# Shaping a nanobody against methylenetetrahydrofolate reductase

A site that mixes a β-strand edge, greasy side chains and charged helical residues poses a chemical problem: a binder must pair backbone polar groups and cover nonpolar surface without stranding a charge. Here the target is a bacterial methylenetetrahydrofolate reductase, an enzyme of folate metabolism, and the binder is a nanobody. All structures and binding changes below come from computation, and none has been measured.

Target sequence: AAGMSYFITQPVYSKEKIKEVYEATKHLDIPLFIGIMPIASYNNSLFLHNEVPGIKMSEDVLNQFKAVKDDKEKTKELSLRLSKELIDTVHEYFNGLYLITPFQRIDYSLELAAYSKAITQNKEAIS

Starting nanobody: DVQLVESGGGLVQPGGSLRLSCAASESSFSDNNMAWYRQGPGEQRELVAVILSSGIPLYADSVKGRFTISRDNAKNMVYLLMSNLRPEDTAVYYCNRLPGEPWGQGTQVTVSS

This is the structural model for those sequences.
Amino acid sequence: AAGMSYFITQPVYSKEKIKEVYEATKHLDIPLFIGIMPIASYNNSLFLHNEVPGIKMSEDVLNQFKAVKDDKEKTKELSLRLSKELIDTVHEYFNGLYLITPFQRIDYSLELAAYSKAITQNKEAIS
Amino acid sequence: DVQLVESGGGLVQPGGSLRLSCAASESSFSDNNMAWYRQGPGEQRELVAVILSSGIPLYADSVKGRFTISRDNAKNMVYLLMSNLRPEDTAVYYCNRLPGEPWGQGTQVTVSS
Repeated sequence: AAGMSYFITQPVYSKEKIKEVYEATKHLDIPLFIGIMPIASYNNSLFLHNEVPGIKMSEDVLNQFKAVKDDKEKTKELSLRLSKELIDTVHEYFNGLYLITPFQRIDYSLELAAYSKAITQNKEAIS
Repeated sequence: DVQLVESGGGLVQPGGSLRLSCAASESSFSDNNMAWYRQGPGEQRELVAVILSSGIPLYADSVKGRFTISRDNAKNMVYLLMSNLRPEDTAVYYCNRLPGEPWGQGTQVTVSS
């Protein structure tokens, strides 16, 4: 197809990285989707922090996941809360969001999709 | 004066792989966001992949999962590893800053069925 290409970022885990991507790309006339992948477990957070170039977690985030590592429901609650904070920032700068499902945990992606849609609808109602 | 020299292109069969290299002569390389662009026959030049000065990559949806951009700031190099190549990836590939001008000669990639 001859349609316009879309760009997708590596998953972001801080507001500072979202702002960095914005500053680097704001002059480009391209559709850009910011990758959000919720952290599925403490082990997942360690892998991202230690093994994925360009991704670092704060000690506070790592400690929060460590504290709930044996409680799957609290882990999900933490992951979604952190992801929603990131989504808030994405919506300040970008129109596009790309949700990545961790380890086939589609329930995470469905909740975040609903959250993002609600933000977009509220902005349209207020504007 | 900044000079960007692309290399690594060639003829490859569909499904094959190539690694493109971009050598920069400028000492301020590590401060720049770098990108690979391509221009197919009769087409406009299009952005394919970006690597930010911090190392964060961005990919066009058409190449995500097949191409990998990377940089080596110590050597002033940018790379594009292309896997699972398709005939539609046939193009002259250019490396540049983002945004960037002027353009170099590029390196031809031909994916022949």

Numbering runs sequentially along each chain rather than following an antibody scheme. Each trial mutates the running best, initially the starting nanobody, and is compared with it. Mutations are always in the binder.

## CDR2 and the neighboring loops

Problem 1. In CDR2, Ile56 rests against target Lys17 and Leu58 against target Thr9. What happens with valine in place of Ile56 and tryptophan in place of Leu58?

Solution. Predicted affinity is lower, and the complex cannot be modelled reliably. The large indole may crowd the target strand, though valine's shorter reach could also matter.

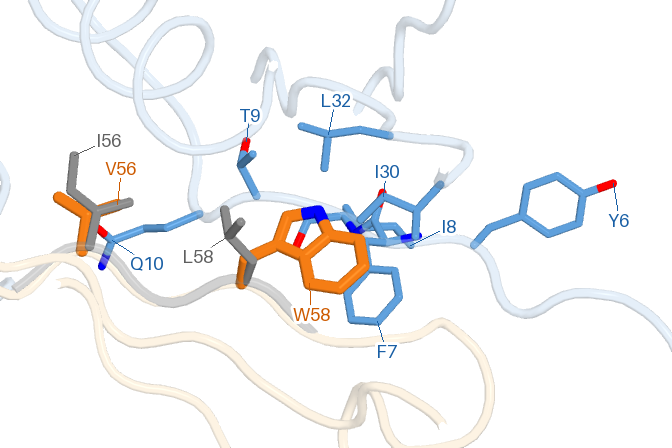
Trp58 and Val56 laid onto the earlier pose near target Phe7, Thr9 and Leu32, with old side chains gray, new ones orange and target residues blue. Here and below, any dashes link polar atoms that lie close in one sampled model; the description keeps to bonds found in a majority of the models.

Problem 2. Leu58 meets target Thr9, while Leu98 in CDR3 meets target Leu28. How does the design fare with glycine in place of Leu58 and phenylalanine in place of Leu98?

Solution. The pair is disfavored by the calculation, leaving the binder's placement uncertain. Glycine removes a nonpolar side chain and loosens the backbone, a plausible cost, but phenylalanine may share the blame.

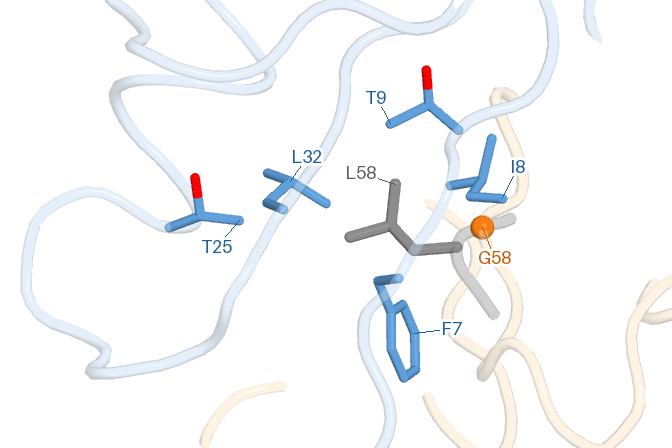
Glycine in place of Leu58, with target Phe7, Thr9 and Leu32.

Problem 3. Asn33 in CDR1 only grazes target Ala24. What does tyrosine in place of Asn33 do?

Solution. It is predicted to be deleterious, and no dependable binding geometry emerges. There may be too little room for a ring beside the target helix.

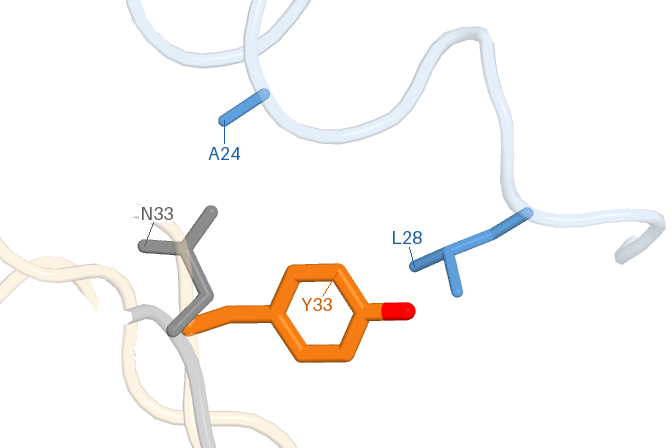
Tyrosine in place of Asn33, with target Ala24 and Leu28.

Problem 4. Leu52 in CDR2 lies against target Glu20 and Val21, and Leu98 against target Leu28. What follows from methionine in place of Leu52 and serine in place of Leu98?

Solution. The combination is predicted to be harmful, with no trustworthy model of the complex. Flexible methionine might fit the helix less snugly than leucine, but its effect cannot be separated from serine's.

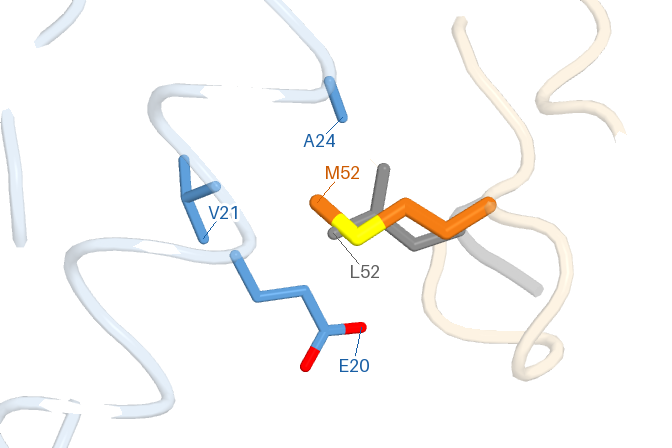
Methionine in place of Leu52, with target Glu20, Val21 and Ala24.

Problem 5. Asn33 skims target Ala24, and Leu98 touches target Leu28. What about valine in place of Asn33 and asparagine in place of Leu98?

Solution. Predicted affinity is lower, and the docking is unresolved. One position loses polarity as the other gains it, and without dependable contacts the cause stays open.

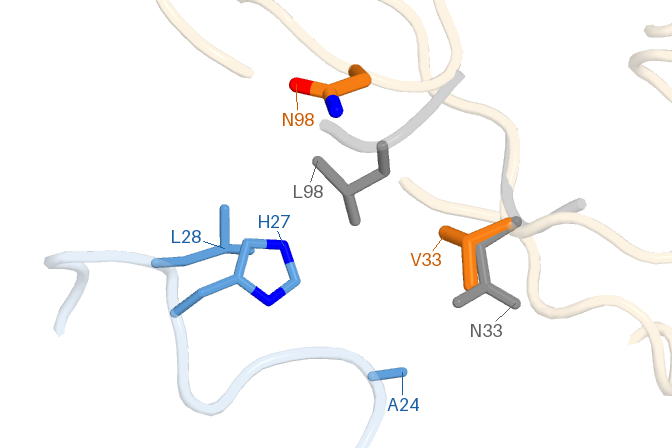
Val33 and Asn98 laid onto the earlier pose, with target Ala24, His27 and Leu28.

Problem 6. Pro57 in CDR2 touches target Gln10 and shares a backbone hydrogen bond with it, while Leu98 contacts target Leu28. What is the effect of valine in place of Pro57 and aspartate in place of Leu98?

Solution. Together they are predicted to be neutral and are not kept. Val57 preserves both interactions with Gln10, while Asp98 has no lasting contact with the target. The backbone bond evidently needs no proline, and the Leu28 contact seems dispensable, at least alongside Val57.

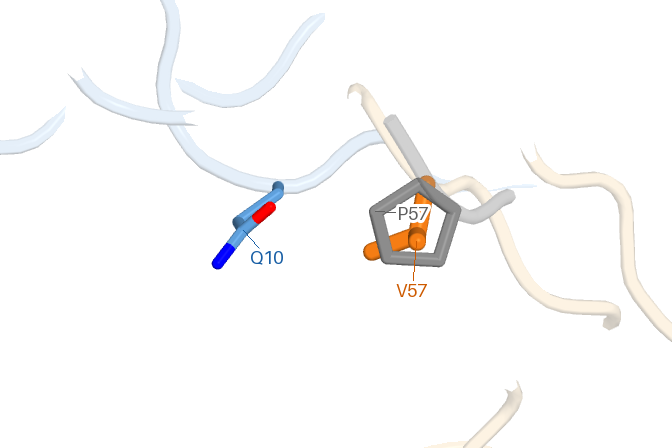
Valine in place of Pro57, with target Gln10.

Problem 7. Leu98 sits against target Leu28. How does histidine in place of Leu98 fare alone?

Solution. The calculation disfavors it and cannot place the binder with confidence. Since the aspartate variant tolerates losing the Leu28 contact, an awkward fit of the ring seems likelier than lost packing alone.

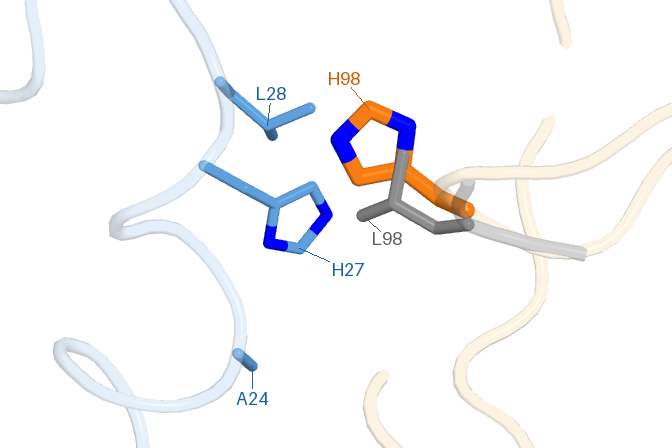
His98 laid onto the earlier pose, with target Ala24, His27 and Leu28.

## CDR2 by the helix and strand, and CDR3

Problem 8. Ser54 in CDR2 hydrogen-bonds to target Glu20, and Ile56 leans on target Lys17. What happens with glutamine in place of Ser54 and tyrosine in place of Ile56?

Solution. The mutations are predicted to be deleterious, and the modelled arrangement is unreliable. Both side chains grow, so either might push this turn away from the helix.

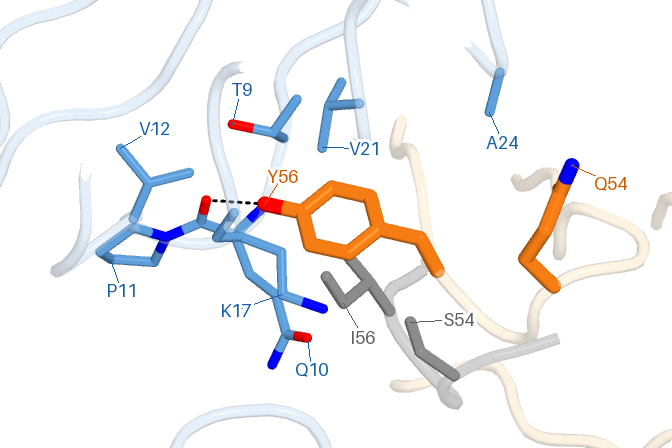
Tyr56 and Gln54, with target Gln10, Lys17 and Val21.

Problem 9. Asn33 brushes target Ala24, and Tyr59 in CDR2 makes a backbone hydrogen bond with target Ile8. What comes of serine in place of Asn33 and glutamate in place of Tyr59?

Solution. The pair is predicted to be harmless but brings no gain, so the running best stands. Ser33 makes no persistent contact, and Glu59 retains the bond to Ile8. Pairing through main-chain atoms probably explains why so different a side chain is tolerated.

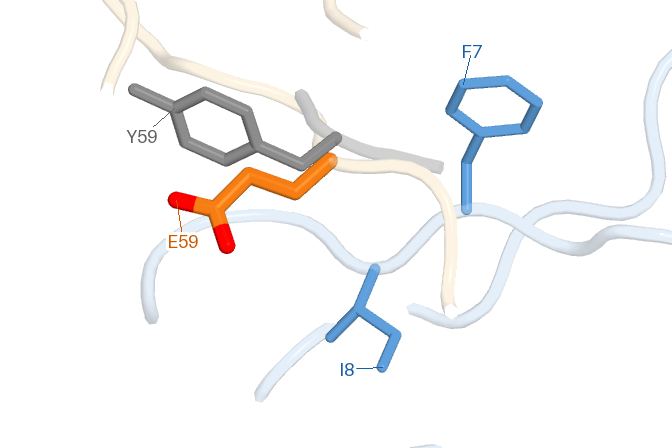
Glutamate in place of Tyr59, with target Phe7 and Ile8.

Problem 10. In CDR3, Leu98 touches target Leu28, whereas Pro99 has no regular partner on the target. What do isoleucine in place of Leu98 and phenylalanine in place of Pro99 do?

Solution. Predicted affinity is lower, with no credible docking to inspect. Proline restricts the backbone, so it may shape CDR3 without touching the target, though this trial does not isolate it.

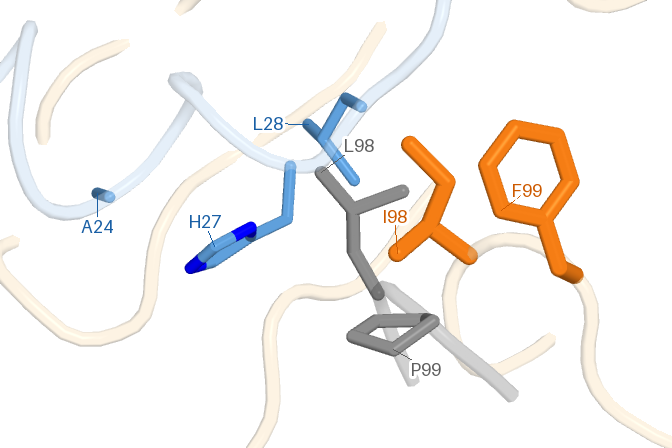
Ile98 and Phe99, with target Ala24, His27 and Leu28.

Problem 11. Ile56 lies along target Lys17. What is the result of arginine in place of Ile56?

Solution. Arginine is predicted to be harmful, and the binder's position becomes uncertain. A long, positive side chain beside a lysine could suffer both crowding and repulsion, even with target Glu20 nearby.

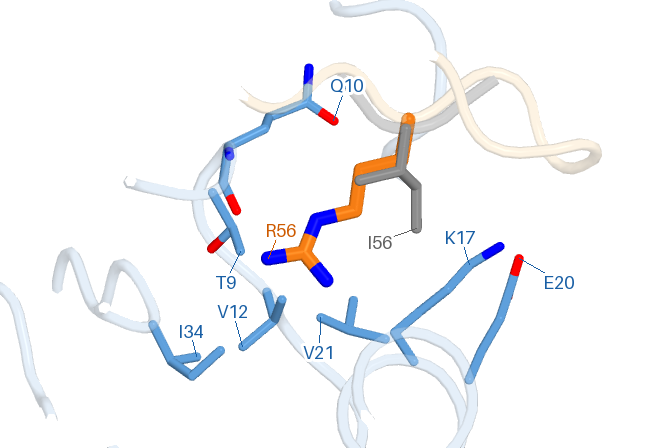
Arg56 laid onto the earlier pose, with target Lys17, Glu20 and Val21.

Problem 12. Leu98 contacts target Leu28, and Pro99 holds no steady contact. How do phenylalanine in place of Leu98 and leucine in place of Pro99 compare?

Solution. They are disfavored by the calculation, which yields no convincing complex. The result echoes earlier trials with a ring at 98 or without proline at 99, so either could be responsible.

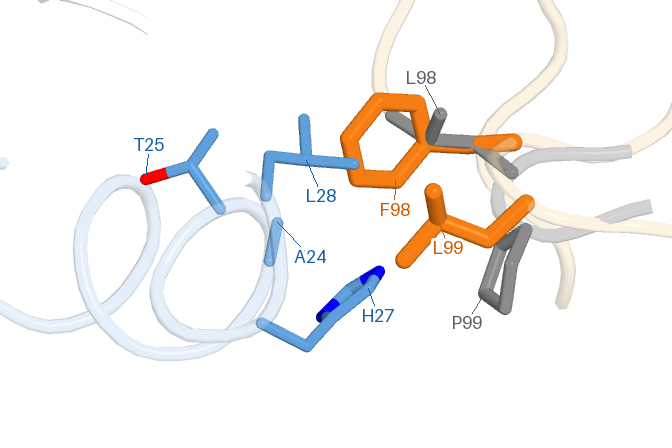
Phe98 and Leu99 laid onto the earlier pose, with target Ala24, His27 and Leu28.

## The strand edge and its surroundings

Problem 13. Tyr59 pairs through its backbone with target Ile8. What does methionine in place of Tyr59 do?

Solution. Predicted affinity is higher, and this variant becomes the running best. Met59 makes the same backbone bond and adds no new partner, so the contacts do not explain the gain.

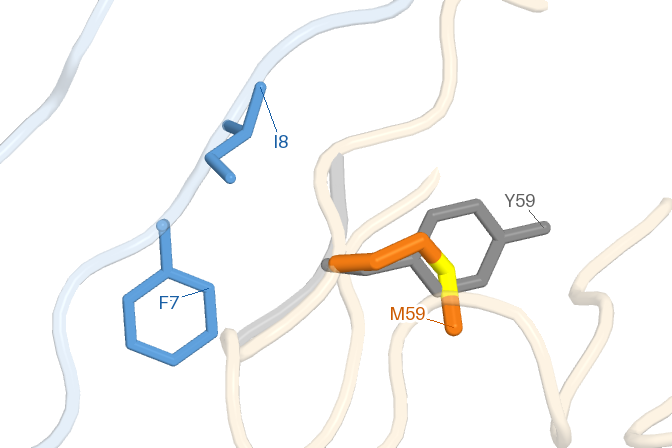
Methionine in place of Tyr59, with target Phe7 and Ile8.

Problem 14. In the running best, Ile56 touches target Lys17 and Val21, and Leu58 touches target Thr9 and Leu32. What happens with threonine in place of Ile56 and isoleucine in place of Leu58?

Solution. Predicted affinity is much higher, and both mutations are carried forward. Thr56 gives up Val21 but stays against Lys17 and now hydrogen-bonds to it. Ile58 keeps Thr9 and trades Leu32 for target Phe7. Nearby, binder Ser54 gains a hydrogen bond to Lys17, and binder Leu52 gains contact with target Glu20.

A small hydroxyl side chain suits a lysine's charged tip, while β-branched isoleucine favors an extended backbone and offers nonpolar surface to a phenyl ring. Both plausibly help, but neither can be credited alone.

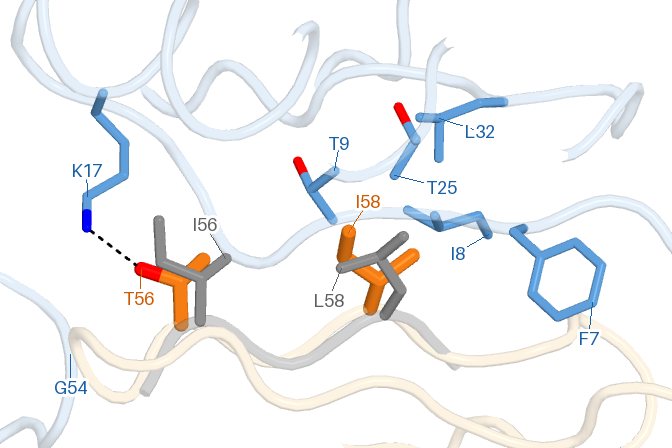
Ile58 and Thr56, with target Phe7, Thr9, Lys17 and Leu32.

Problem 15. Leu98 still meets target Leu28. What does isoleucine in place of Leu98 do by itself?

Solution. It is predicted to be neutral, and leucine stays. Ile98 keeps the Leu28 contact, as suits a side chain of equal size and similar greasiness. This points toward Phe99 as the trouble in trial 10, although the background has since changed.

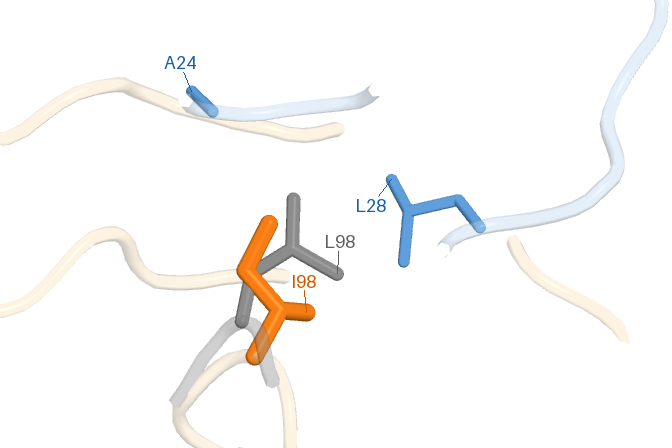
Isoleucine in place of Leu98, with target Ala24 and Leu28.

Problem 16. Met59 shares a backbone hydrogen bond with target Ile8. How does isoleucine in place of Met59 fare?

Solution. Predicted affinity is about the same, so methionine is retained. The Ile8 bond persists, and binder Asp61 exchanges a hydrogen bond to the backbone of target Tyr6 for one to its side chain. Every residue tried at 59 preserves the pairing, suggesting considerable freedom here.

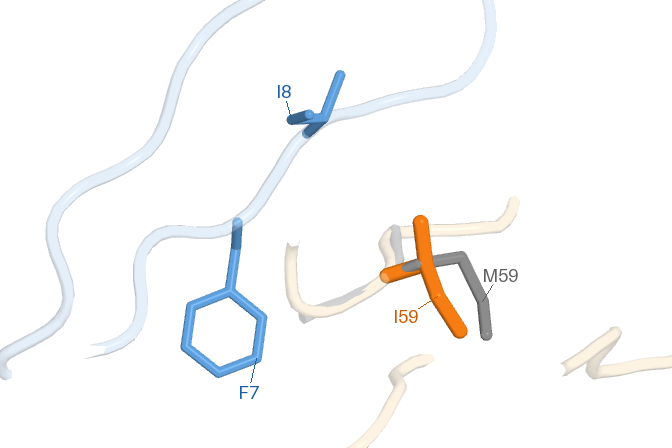
Isoleucine in place of Met59, with target Phe7 and Ile8.

Problem 17. Ile58 nestles against target Phe7 and Thr9. What follows from threonine in place of Ile58?

Solution. The mutation is predicted to be strongly deleterious and is dropped. Thr58 still touches both residues, but binder Ser54 loses its hydrogen bonds to target Lys17 and Glu20. Binder Leu52 leaves Glu20 and gains target Thr25, while binder Thr56 picks up target Val21.

Threonine keeps the β-branch but is smaller and polar. Nonpolar bulk of the right size at 58 therefore seems to hold CDR2 where its hydrogen bonds can form.

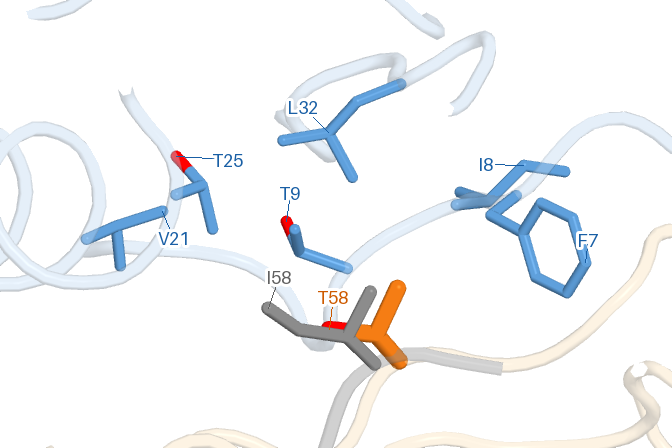
Threonine in place of Ile58, with target Phe7, Thr9, Val21 and Thr25.

Problem 18. Gly55 in CDR2 scarcely reaches target Pro53 and Gly54, while Pro57 touches target Gln10 and pairs with its backbone. What comes of alanine in place of Gly55 and tryptophan in place of Pro57?

Solution. The pair is predicted to be beneficial and becomes the running best. Ala55 rests on target Pro53. Trp57 spreads across target Ile8, Thr9 and Gln10, keeping the backbone pairing and adding another hydrogen bond from its backbone to Gln10. Binder Thr56 gains a hydrogen bond to the backbone of target Gly54, while binder Asp61 loses one to the backbone of target Tyr6.

The methyl and indole probably bury more surface, and replacing proline frees a backbone NH. The two mutations' shares are unknown.

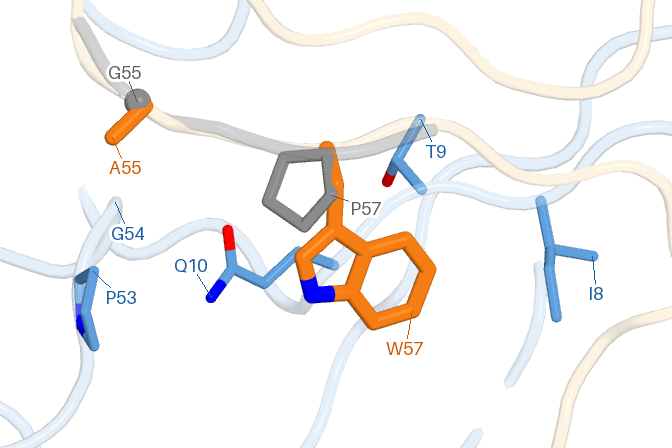
Trp57 and Ala55, with target Ile8, Thr9, Gln10, Pro53 and Gly54.

## The interface as a whole

The overall best carries Ala55, Thr56, Trp57, Ile58 and Met59, all in CDR2. Its predicted affinity is much higher than that of the start, and its interface is modelled with confidence.

Final nanobody: DVQLVESGGGLVQPGGSLRLSCAASESSFSDNNMAWYRQGPGEQRELVAVILSSATWIMADSVKGRFTISRDNAKNMVYLLMSNLRPEDTAVYYCNRLPGEPWGQGTQVTVSS

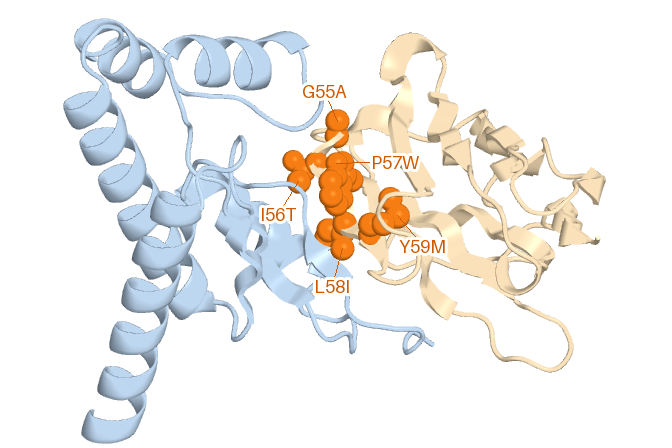
The final complex, with the target pale blue, the binder pale orange and side chains that differ from the start as orange spheres.

The predictions favor a binder that runs along the target's strand edge, with the backbones of binder residues 57, 59 and 61 bonded to target Gln10, Ile8 and Tyr6. Around this pairing they favor nonpolar cover: isoleucine at 58 against target Phe7, joined by framework Leu47 and Ala60, and tryptophan at 57 together with alanine at 55. Framework Lys64 adds contact with target Ile8. Methionine and isoleucine serve about equally at 59.

At the helix, the favored design offers small hydroxyl side chains, Ser54 and Thr56, to target Lys17, with Ser54 also bonding to Glu20. Binder Leu52 covers target Glu20, Val21 and Ala24. Leucine or isoleucine at 98 suits target Leu28, though that contact appears secondary.

The predictions argue most clearly against threonine at 58, arginine at 56, tyrosine at 33 and histidine at 98. Paired mutations also counsel caution about glycine or tryptophan at 58, larger residues at 54 and 56, and replacing binder Pro99.